An isoleucine on a strand of the ribonuclease VapC gives this binding site a nonpolar centre, with charged helices and loops around it. VapC is our target, and the design facing it is a helical minibinder of 80 residues.

The target sequence is: MGRTQVILVDTHVVVWLALDQTHLSKNARAAIDDARQNGDGLAISDITLLELATLSSKGRIRLDISLESFLREVEARFIILPISGRACVRALGLPATYPKDPADRIIGATALVEGLSLLTADRGIRRSRALHTIW

The binder starts as: SAEEQIAMQKKIKKSADKLMERLRKMPGSSKEEKQKVVEAFEKRALKVIKKYAPKNHPDMSMQNRGLVKIYVNRAERELQ

Computed backbone of the complex, before any changes:
């Protein structure tokens, strides 16, 4: 029936959506609003949940509520895509220009195997041209 | 609530798992016959989402529809 209109969202975008939307580009805000109003919603990799927990533990984000409550809210507001074996294999095929960080590779590979665009500000990911990105 | 949304997502996943199991039991069926099974799954799932959609959270209904489309796309890839 055609390609889904779900957008996969990078970890820093989740942070900005939740805590400080002034960091979102005009194009990113428009894509998010469209996905919520007219599209099929927003997704994250489950590795993004681990990254959010890590950022909180390192003091890089400050929460008014418990970390567990925050992650529960994220789980309710995003489609959660589990890491799959197919995505892990696809991650091996990412070009040398793609960032080496395992989370970035899993997120990008997940977008590729599910046929999704990735909403990300990361210049390394965008410059790699490995997948369709929105920013 | 967050708990209700998470529970709905789990129900959709469970239904999608049953879809995939059913498709595996149809090795002699044509691609077109399998596609009709996938479309029936989609129609049923969307009807359930619409029936039980919370009034206060229209974005959650949209998100649940997106999840169904993810599972439809996966099923369709398996028919190739």
């Amino acid at each position: 029936m055609g390609r889904t209109q779900v957008i996969l969202v990078d970890t820093h975008v989740v942070v900005w959506l939740a805590l400080d939307q002034t960091h979102l580009s005009k194009n990113a805000r428009a894509a998010i609003d469209d996905a919520r109003q007219n599209g099929d919603g927003l997704a994250i990799s489950d590795i993004t949940l681990l990254e959010l927990a890590t950022l909180s533990s390192k003091g890089r984000i400050r929460l008014d509520i418990s970390l567990e409550s925050f992650l529960r809210e994220v789980e309710a507001r995003f489609i959660i895509l589990p890491i799959s074996g197919r995505a892990c294999v696809r991650a091996l095929g990412l070009p040398a220009t793609y960032p080496k960080d395992p989370a970035d590779r899993i997120i990008g590979a997940t977008a590729l195997v599910e046929g999704l665009s990735l909403l990300t500000a990361d210049r390394g990911i965008r410059r790699s041209r490995a997948l369709h990105t929105i920013w | 609530s967050a708990e209700e949304q998470i529970a709905m997502q789990k129900k959709i996943k469970k239904s999608a798992d049953k879809l995939m199991e059913r498709l595996r039991k149809m090795p002699g069926s044509s691609k077109e016959e399998k596609q009709k099974v996938v479309e029936a799954f989609e129609k049923r799932a969307l009807k359930v989402i619409k029936k039980y959609a919370p009034k206060n959270h229209p974005d959650m209904s949209m998100q649940n529809r997106g999840l169904v489309k993810i599972y439809v796309n996966r099923a369709e890839r398996e028919l190739q």

However reasonable they look, all the structures and binding effects here are computed, and none has been measured.

The binder uses its first and third helices, with its Leu67 resting on that target isoleucine, Ile79. Each round mutates the current lead, which to begin with is the starting design.

Round 1 pairs K69H with R77Y in the binder's third helix, where Lys69 forms a salt bridge with target Asp40 and Arg77 hydrogen-bonds to the backbone of target Val113. Predicted binding is about the same, so neither mutation is kept. His69 hydrogen-bonds to Asp40, Tyr77 leans on target Arg86, and salt bridges appear with target Arg3 while others disappear. The gains and losses may simply cancel.

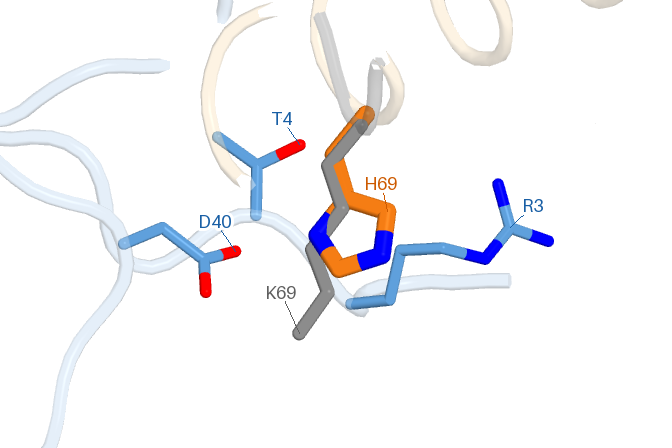
K69H beside target Arg3, Thr4 and Asp40, with the old side chain in gray, the new one in orange and target residues in blue. Throughout, dashed lines are the polar contacts of just the one model drawn; the text counts only contacts that most of the models share.

Round 2 combines Q63Y and R77I. Binder Gln63 hydrogen-bonds to the backbone of target Ala76 and Arg77, while the binder's own Arg77 reaches target Val113. The pair is predicted to diminish binding sharply and is dropped. No reliable bound arrangement emerges. Replacing both backbone-binding side chains could be responsible, but their effects cannot be separated.

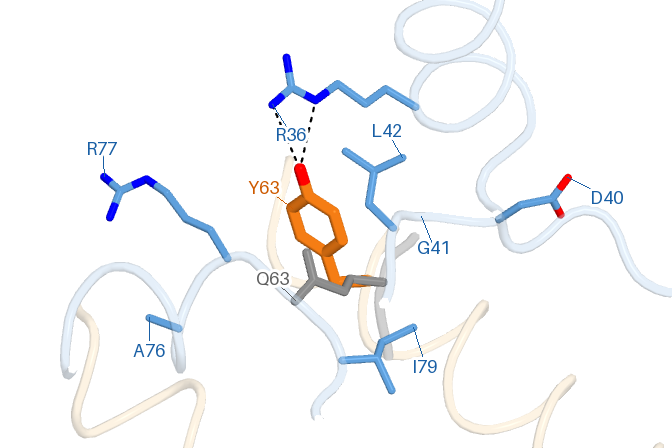
Q63Y among target residues including Leu42, Ala76, Arg77 and Ile79.

In round 3, Q63Y comes with I70L, which alters a binder isoleucine lying against target Val6 and Leu116. The calculation strongly disfavors this variant and cannot place it with confidence. Tyrosine may be too bulky for the space Gln63 fills along the target backbone, although it is never tested alone.

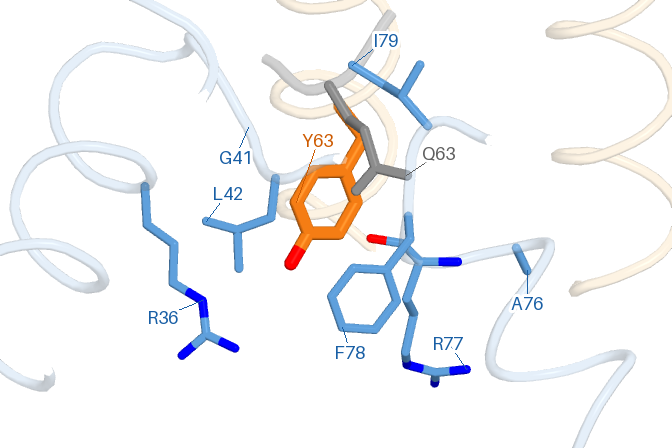
Q63Y with nearby target residues including Gly41, Leu42, Phe78 and Ile79.

Round 4 makes R74F and R77A, replacing the binder arginines that pair with target Glu114 and bond to the Val113 backbone. These mutations are expected to hurt badly. The binder's position becomes uncertain, perhaps because neither new side chain offers charge or hydrogen bonds to this acidic edge of the site.

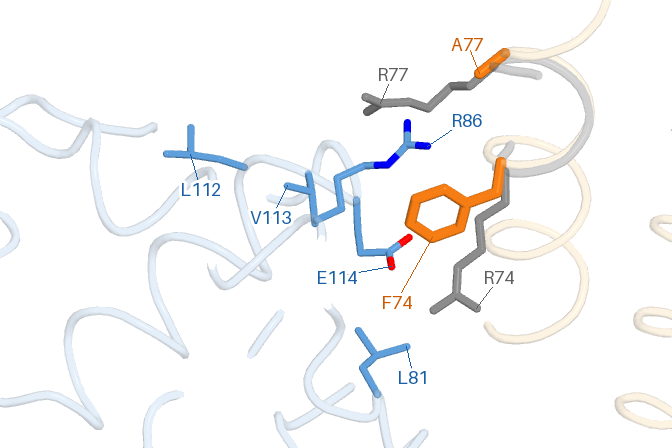
R74F and R77A laid onto the earlier design's pose, near target Leu81, Val113 and Glu114.

Round 5 turns to the first helix with A2F, where binder Ala2 sits against target Arg72. The mutation is predicted to diminish binding. Phe2 meets target Glu73 and Ala76 instead, while binder Ile6 loses target Glu75 and binder Lys69 loses its salt bridge to target Asp40. Making room for the ring seems to disturb the fit elsewhere.

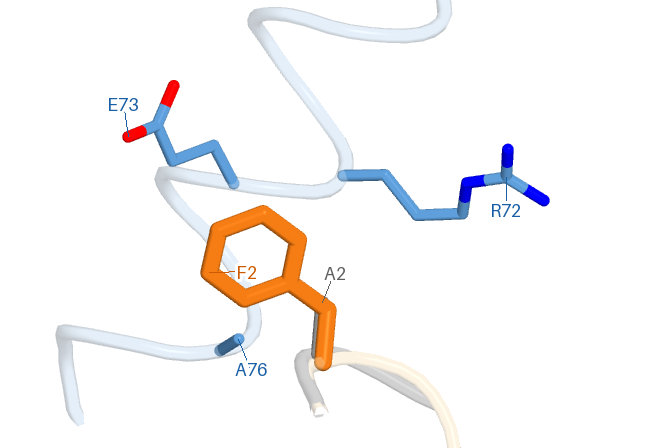
A2F next to target Arg72, Glu73 and Ala76.

Round 6 tries N73A on a binder asparagine that only grazes target Gly2, Arg3 and Thr4. The calculation is essentially indifferent, and the starting design remains the current lead. Ala73 just brushes Thr4, suggesting that the amide contributes little in this setting.

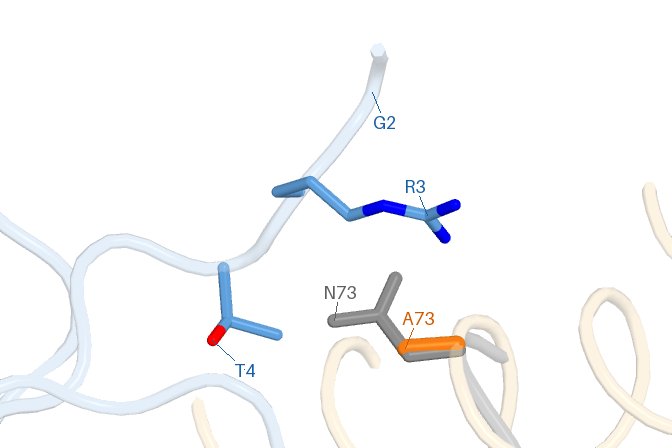
N73A near target Gly2, Arg3 and Thr4.

Round 7 brings G66E and R74A. Binder Gly66 lightly touches target Val6, Asp40 and Ile79, and binder Arg74 pairs with target Glu114. A large loss of binding is predicted, with no dependable pose to inspect. Glutamate could crowd the interface and repel Asp40, while alanine cannot keep the salt bridge. Either or both may matter.

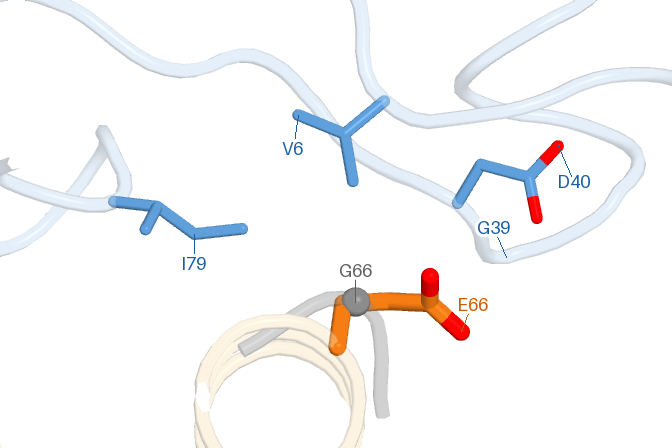
G66E with target Val6, Gly39, Asp40 and Ile79.

Round 8 mutates neighbours in the binder's third helix, M62R and Q63N. Met62 lies across target Arg36, Gln37, Gly39 and Asp40, and Gln63 bonds to the backbone of target Ala76 and Arg77. Together they are predicted to boost binding, and this variant becomes the current lead.

Arg62 now hydrogen-bonds to the backbone of target Arg36, Gln37 and Gly39. A target helix ends here, and the free carbonyl oxygens at such an end are natural partners for arginine. The shorter Asn63 bonds to the backbone of target Leu42 and Arg77 and rests on Ile79. Meanwhile, binder Gln9 switches from the backbone of target Glu75 to that of Phe78 and Ile80, and binder Ile70 leaves target Leu116. The richer backbone bonding probably explains the gain, though the credit belongs to the pair.

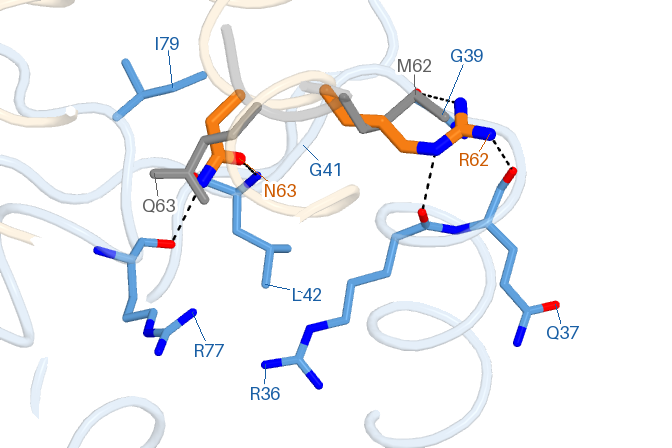
M62R and Q63N with target residues including Arg36, Gln37, Gly39, Leu42 and Arg77.

Round 9 applies A2G to a binder alanine that now only skims target Arg72, Glu73 and Ala76. It is expected neither to help nor to hurt, so alanine stays. Gly2 keeps a faint contact with Ala76. Apparently this position can spare a methyl group more easily than it can accept a ring.

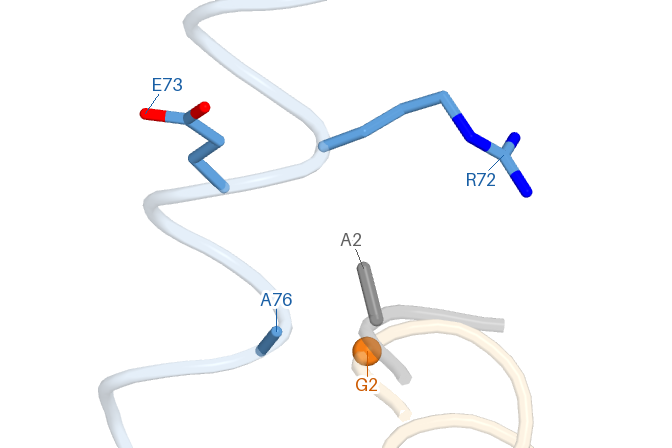
A2G beside target Arg72, Glu73 and Ala76.

Round 10 introduces Q5H and Q9L. Binder Gln5 rests on target Ala76, and binder Gln9 bonds to the backbone of target Phe78 and Ile80. The combination is heavily disfavored by the calculation. Neither replacement holds a lasting contact, and binder Glu3, Ile6 and Asn63 lose interactions too. Leucine's side chain cannot hydrogen-bond, which may loosen the first helix, but histidine could share the blame.

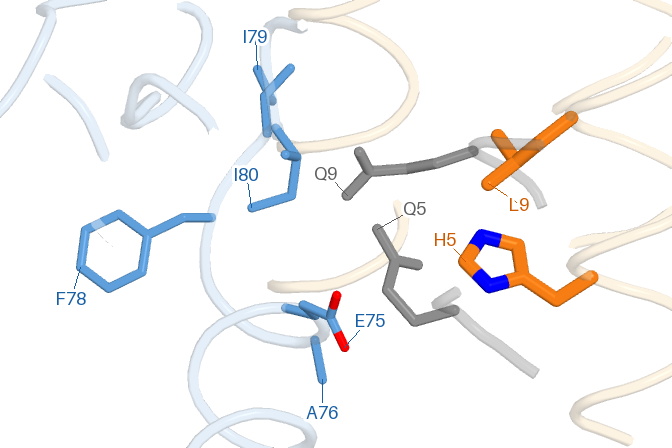
Q9L and Q5H facing target Glu75, Ala76, Phe78, Ile79 and Ile80.

Round 11 tests Y71L, at a third-helix tyrosine with no persistent contact with the target. The calculation favors it, and Leu71 joins Arg62 and Asn63 in the current lead. Leucine does not engage the target either, but binder Lys13 gains a hydrogen bond to the backbone of target Ile80. The effect looks indirect, possibly arising from how the binder's helices settle against each other.

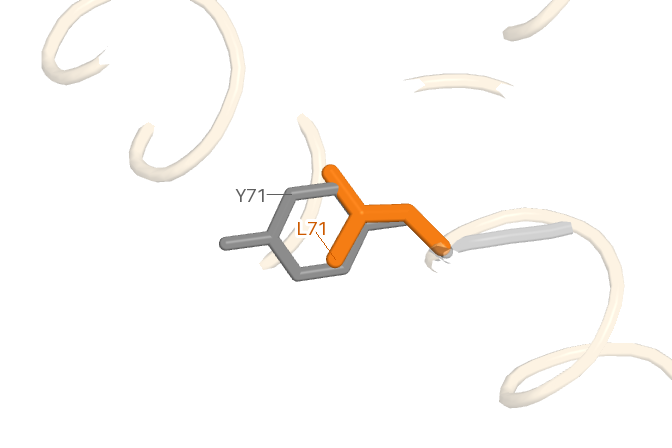
Y71L in the binder, with no target residue close enough to be drawn.

Round 12 couples R62K with G66R. Binder Arg62 bonds to the backbone of target Arg36, Gln37 and Gly39, while binder Gly66 sits close to target Val6, Asp40 and Ile79. The mutations are expected to hurt severely, and the complex has no trustworthy pose. Lysine keeps the charge but may not reproduce arginine's spread of hydrogen bonds, and a long side chain at position 66 may not fit.

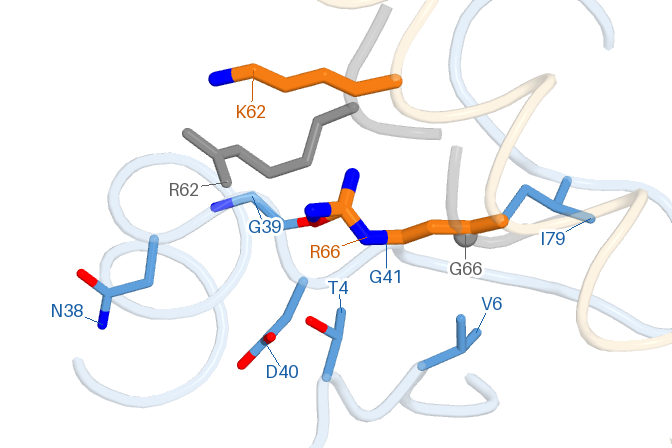
R62K and G66R near target residues including Val6, Gly39, Asp40 and Ile79.

Round 13 makes K69L and I70A, where binder Lys69 pairs with target Asp40 and binder Ile70 nestles against target Val6 and Leu81. This is predicted to diminish binding greatly, leaving the binder's placement unresolved. Giving up a salt bridge and nonpolar bulk at once is a plausible cause.

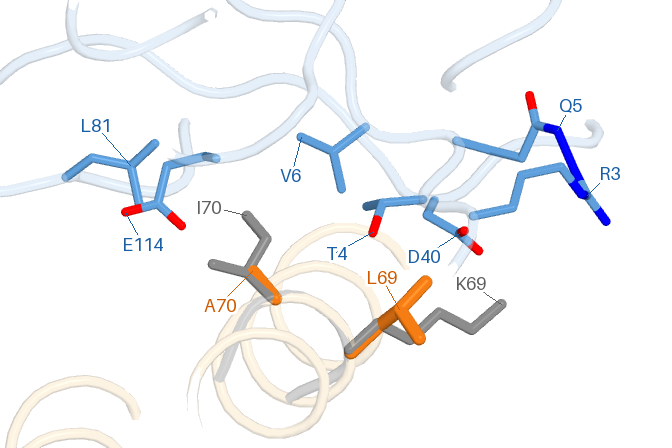
I70A and K69L laid onto the earlier design's pose, near target Val6, Asp40 and Leu81.

Round 14 uses Q5N to shorten the binder glutamine lying on target Ala76. The calculation disfavors the mutation, so glutamine stays. Asn5 hydrogen-bonds to the Ala76 backbone in place of the earlier packing. A new hydrogen bond need not be a net gain, and this one may not repay the lost contact or the cost of shedding water.

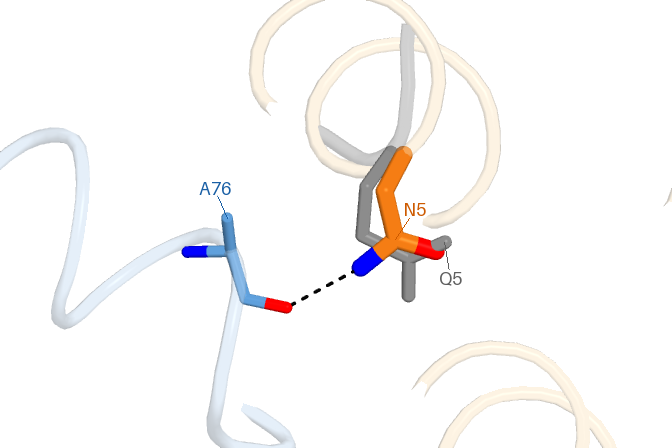
Q5N beside target Ala76.

In round 15, D59T replaces a binder aspartate that forms a salt bridge with target Arg36. Little change in binding is predicted, and the current lead stands. Thr59 hardly reaches Arg36, which suggests that this charge pair adds little.

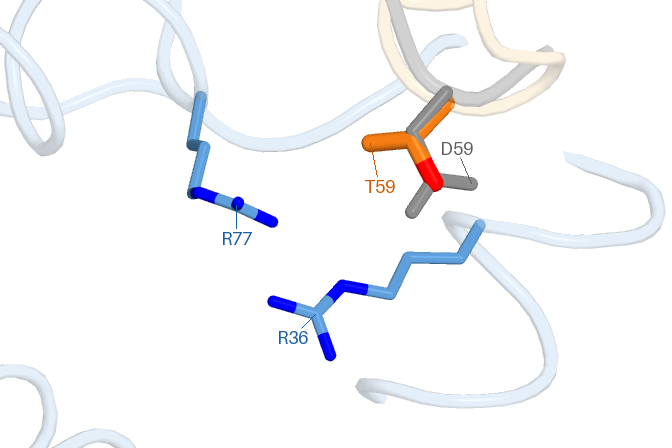
D59T near target Arg36 and Arg77.

Round 16 tries D17E on a first-helix aspartate that has no stable contact with the target. The expected effect is neutral, and the mutation is not kept. Glu17 also stays clear of the target, so the same charge on a longer side chain presumably changes little.

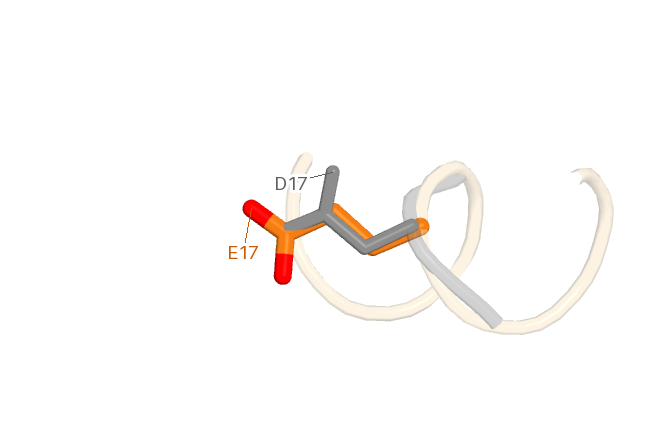
D17E in the binder, with no target residue near enough to show.

Round 17 makes E3N, at the binder glutamate that pairs with target Arg72. The calculation has no real preference, and Glu3 remains. Asn3 only brushes Arg72. As is common at an interface's rim, water may compete well enough to make the salt bridge dispensable.

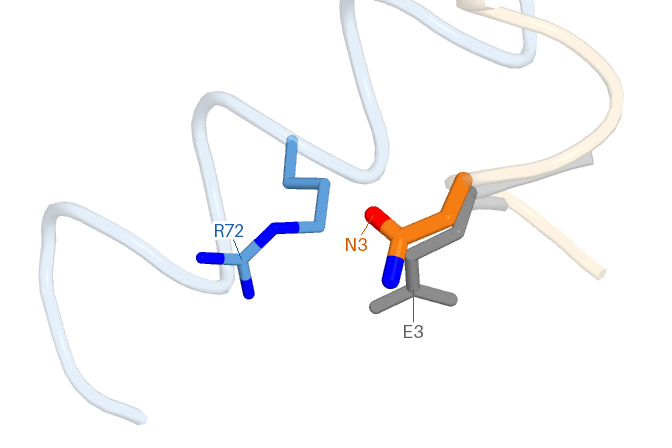
E3N next to target Arg72.

The best design overall is the lead from round 11, carrying M62R, Q63N and Y71L. It is strongly favored over the start by the calculation, and its interface is modelled with confidence.

Its sequence is: SAEEQIAMQKKIKKSADKLMERLRKMPGSSKEEKQKVVEAFEKRALKVIKKYAPKNHPDMSRNNRGLVKILVNRAERELQ

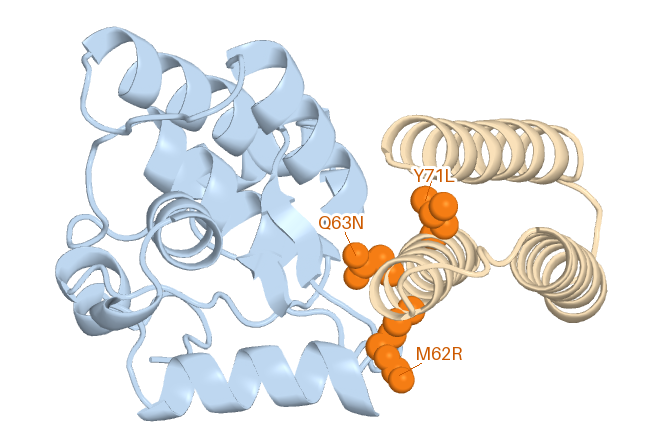
The whole final complex, with the target in pale blue, the binder in pale orange and the M62R, Q63N and Y71L side chains as orange spheres.

What the predictions favor against this VapC is a binder that hydrogen-bonds to exposed target backbone around a small nonpolar patch. On the binder's third helix, that means arginine at 62 for the helix end near target Arg36, together with a compact amide at 63 for target Leu42 and Arg77. On its first helix, Gln9 and Lys13 reach the backbone around target Ile80, and glutamine is preferred to asparagine at 5. Binder Leu67 and Ile70 cover target Ile79, Val6 and Leu81, while leucine is favored over tyrosine at binder position 71, away from the contact surface.

The predictions also support keeping binder Lys69 and Arg74 positive, opposite target Asp40 and Glu114, keeping position 66 tiny and avoiding tyrosine at 63. That evidence comes only from paired mutations, and one pair with histidine at 69 is tolerated. The outlying salt bridges from binder positions 3 and 59 each appear optional. The other things to avoid are a bulky ring at binder position 2 and paired mutations that strip hydrogen bonds, charge or nonpolar bulk from the main contacts.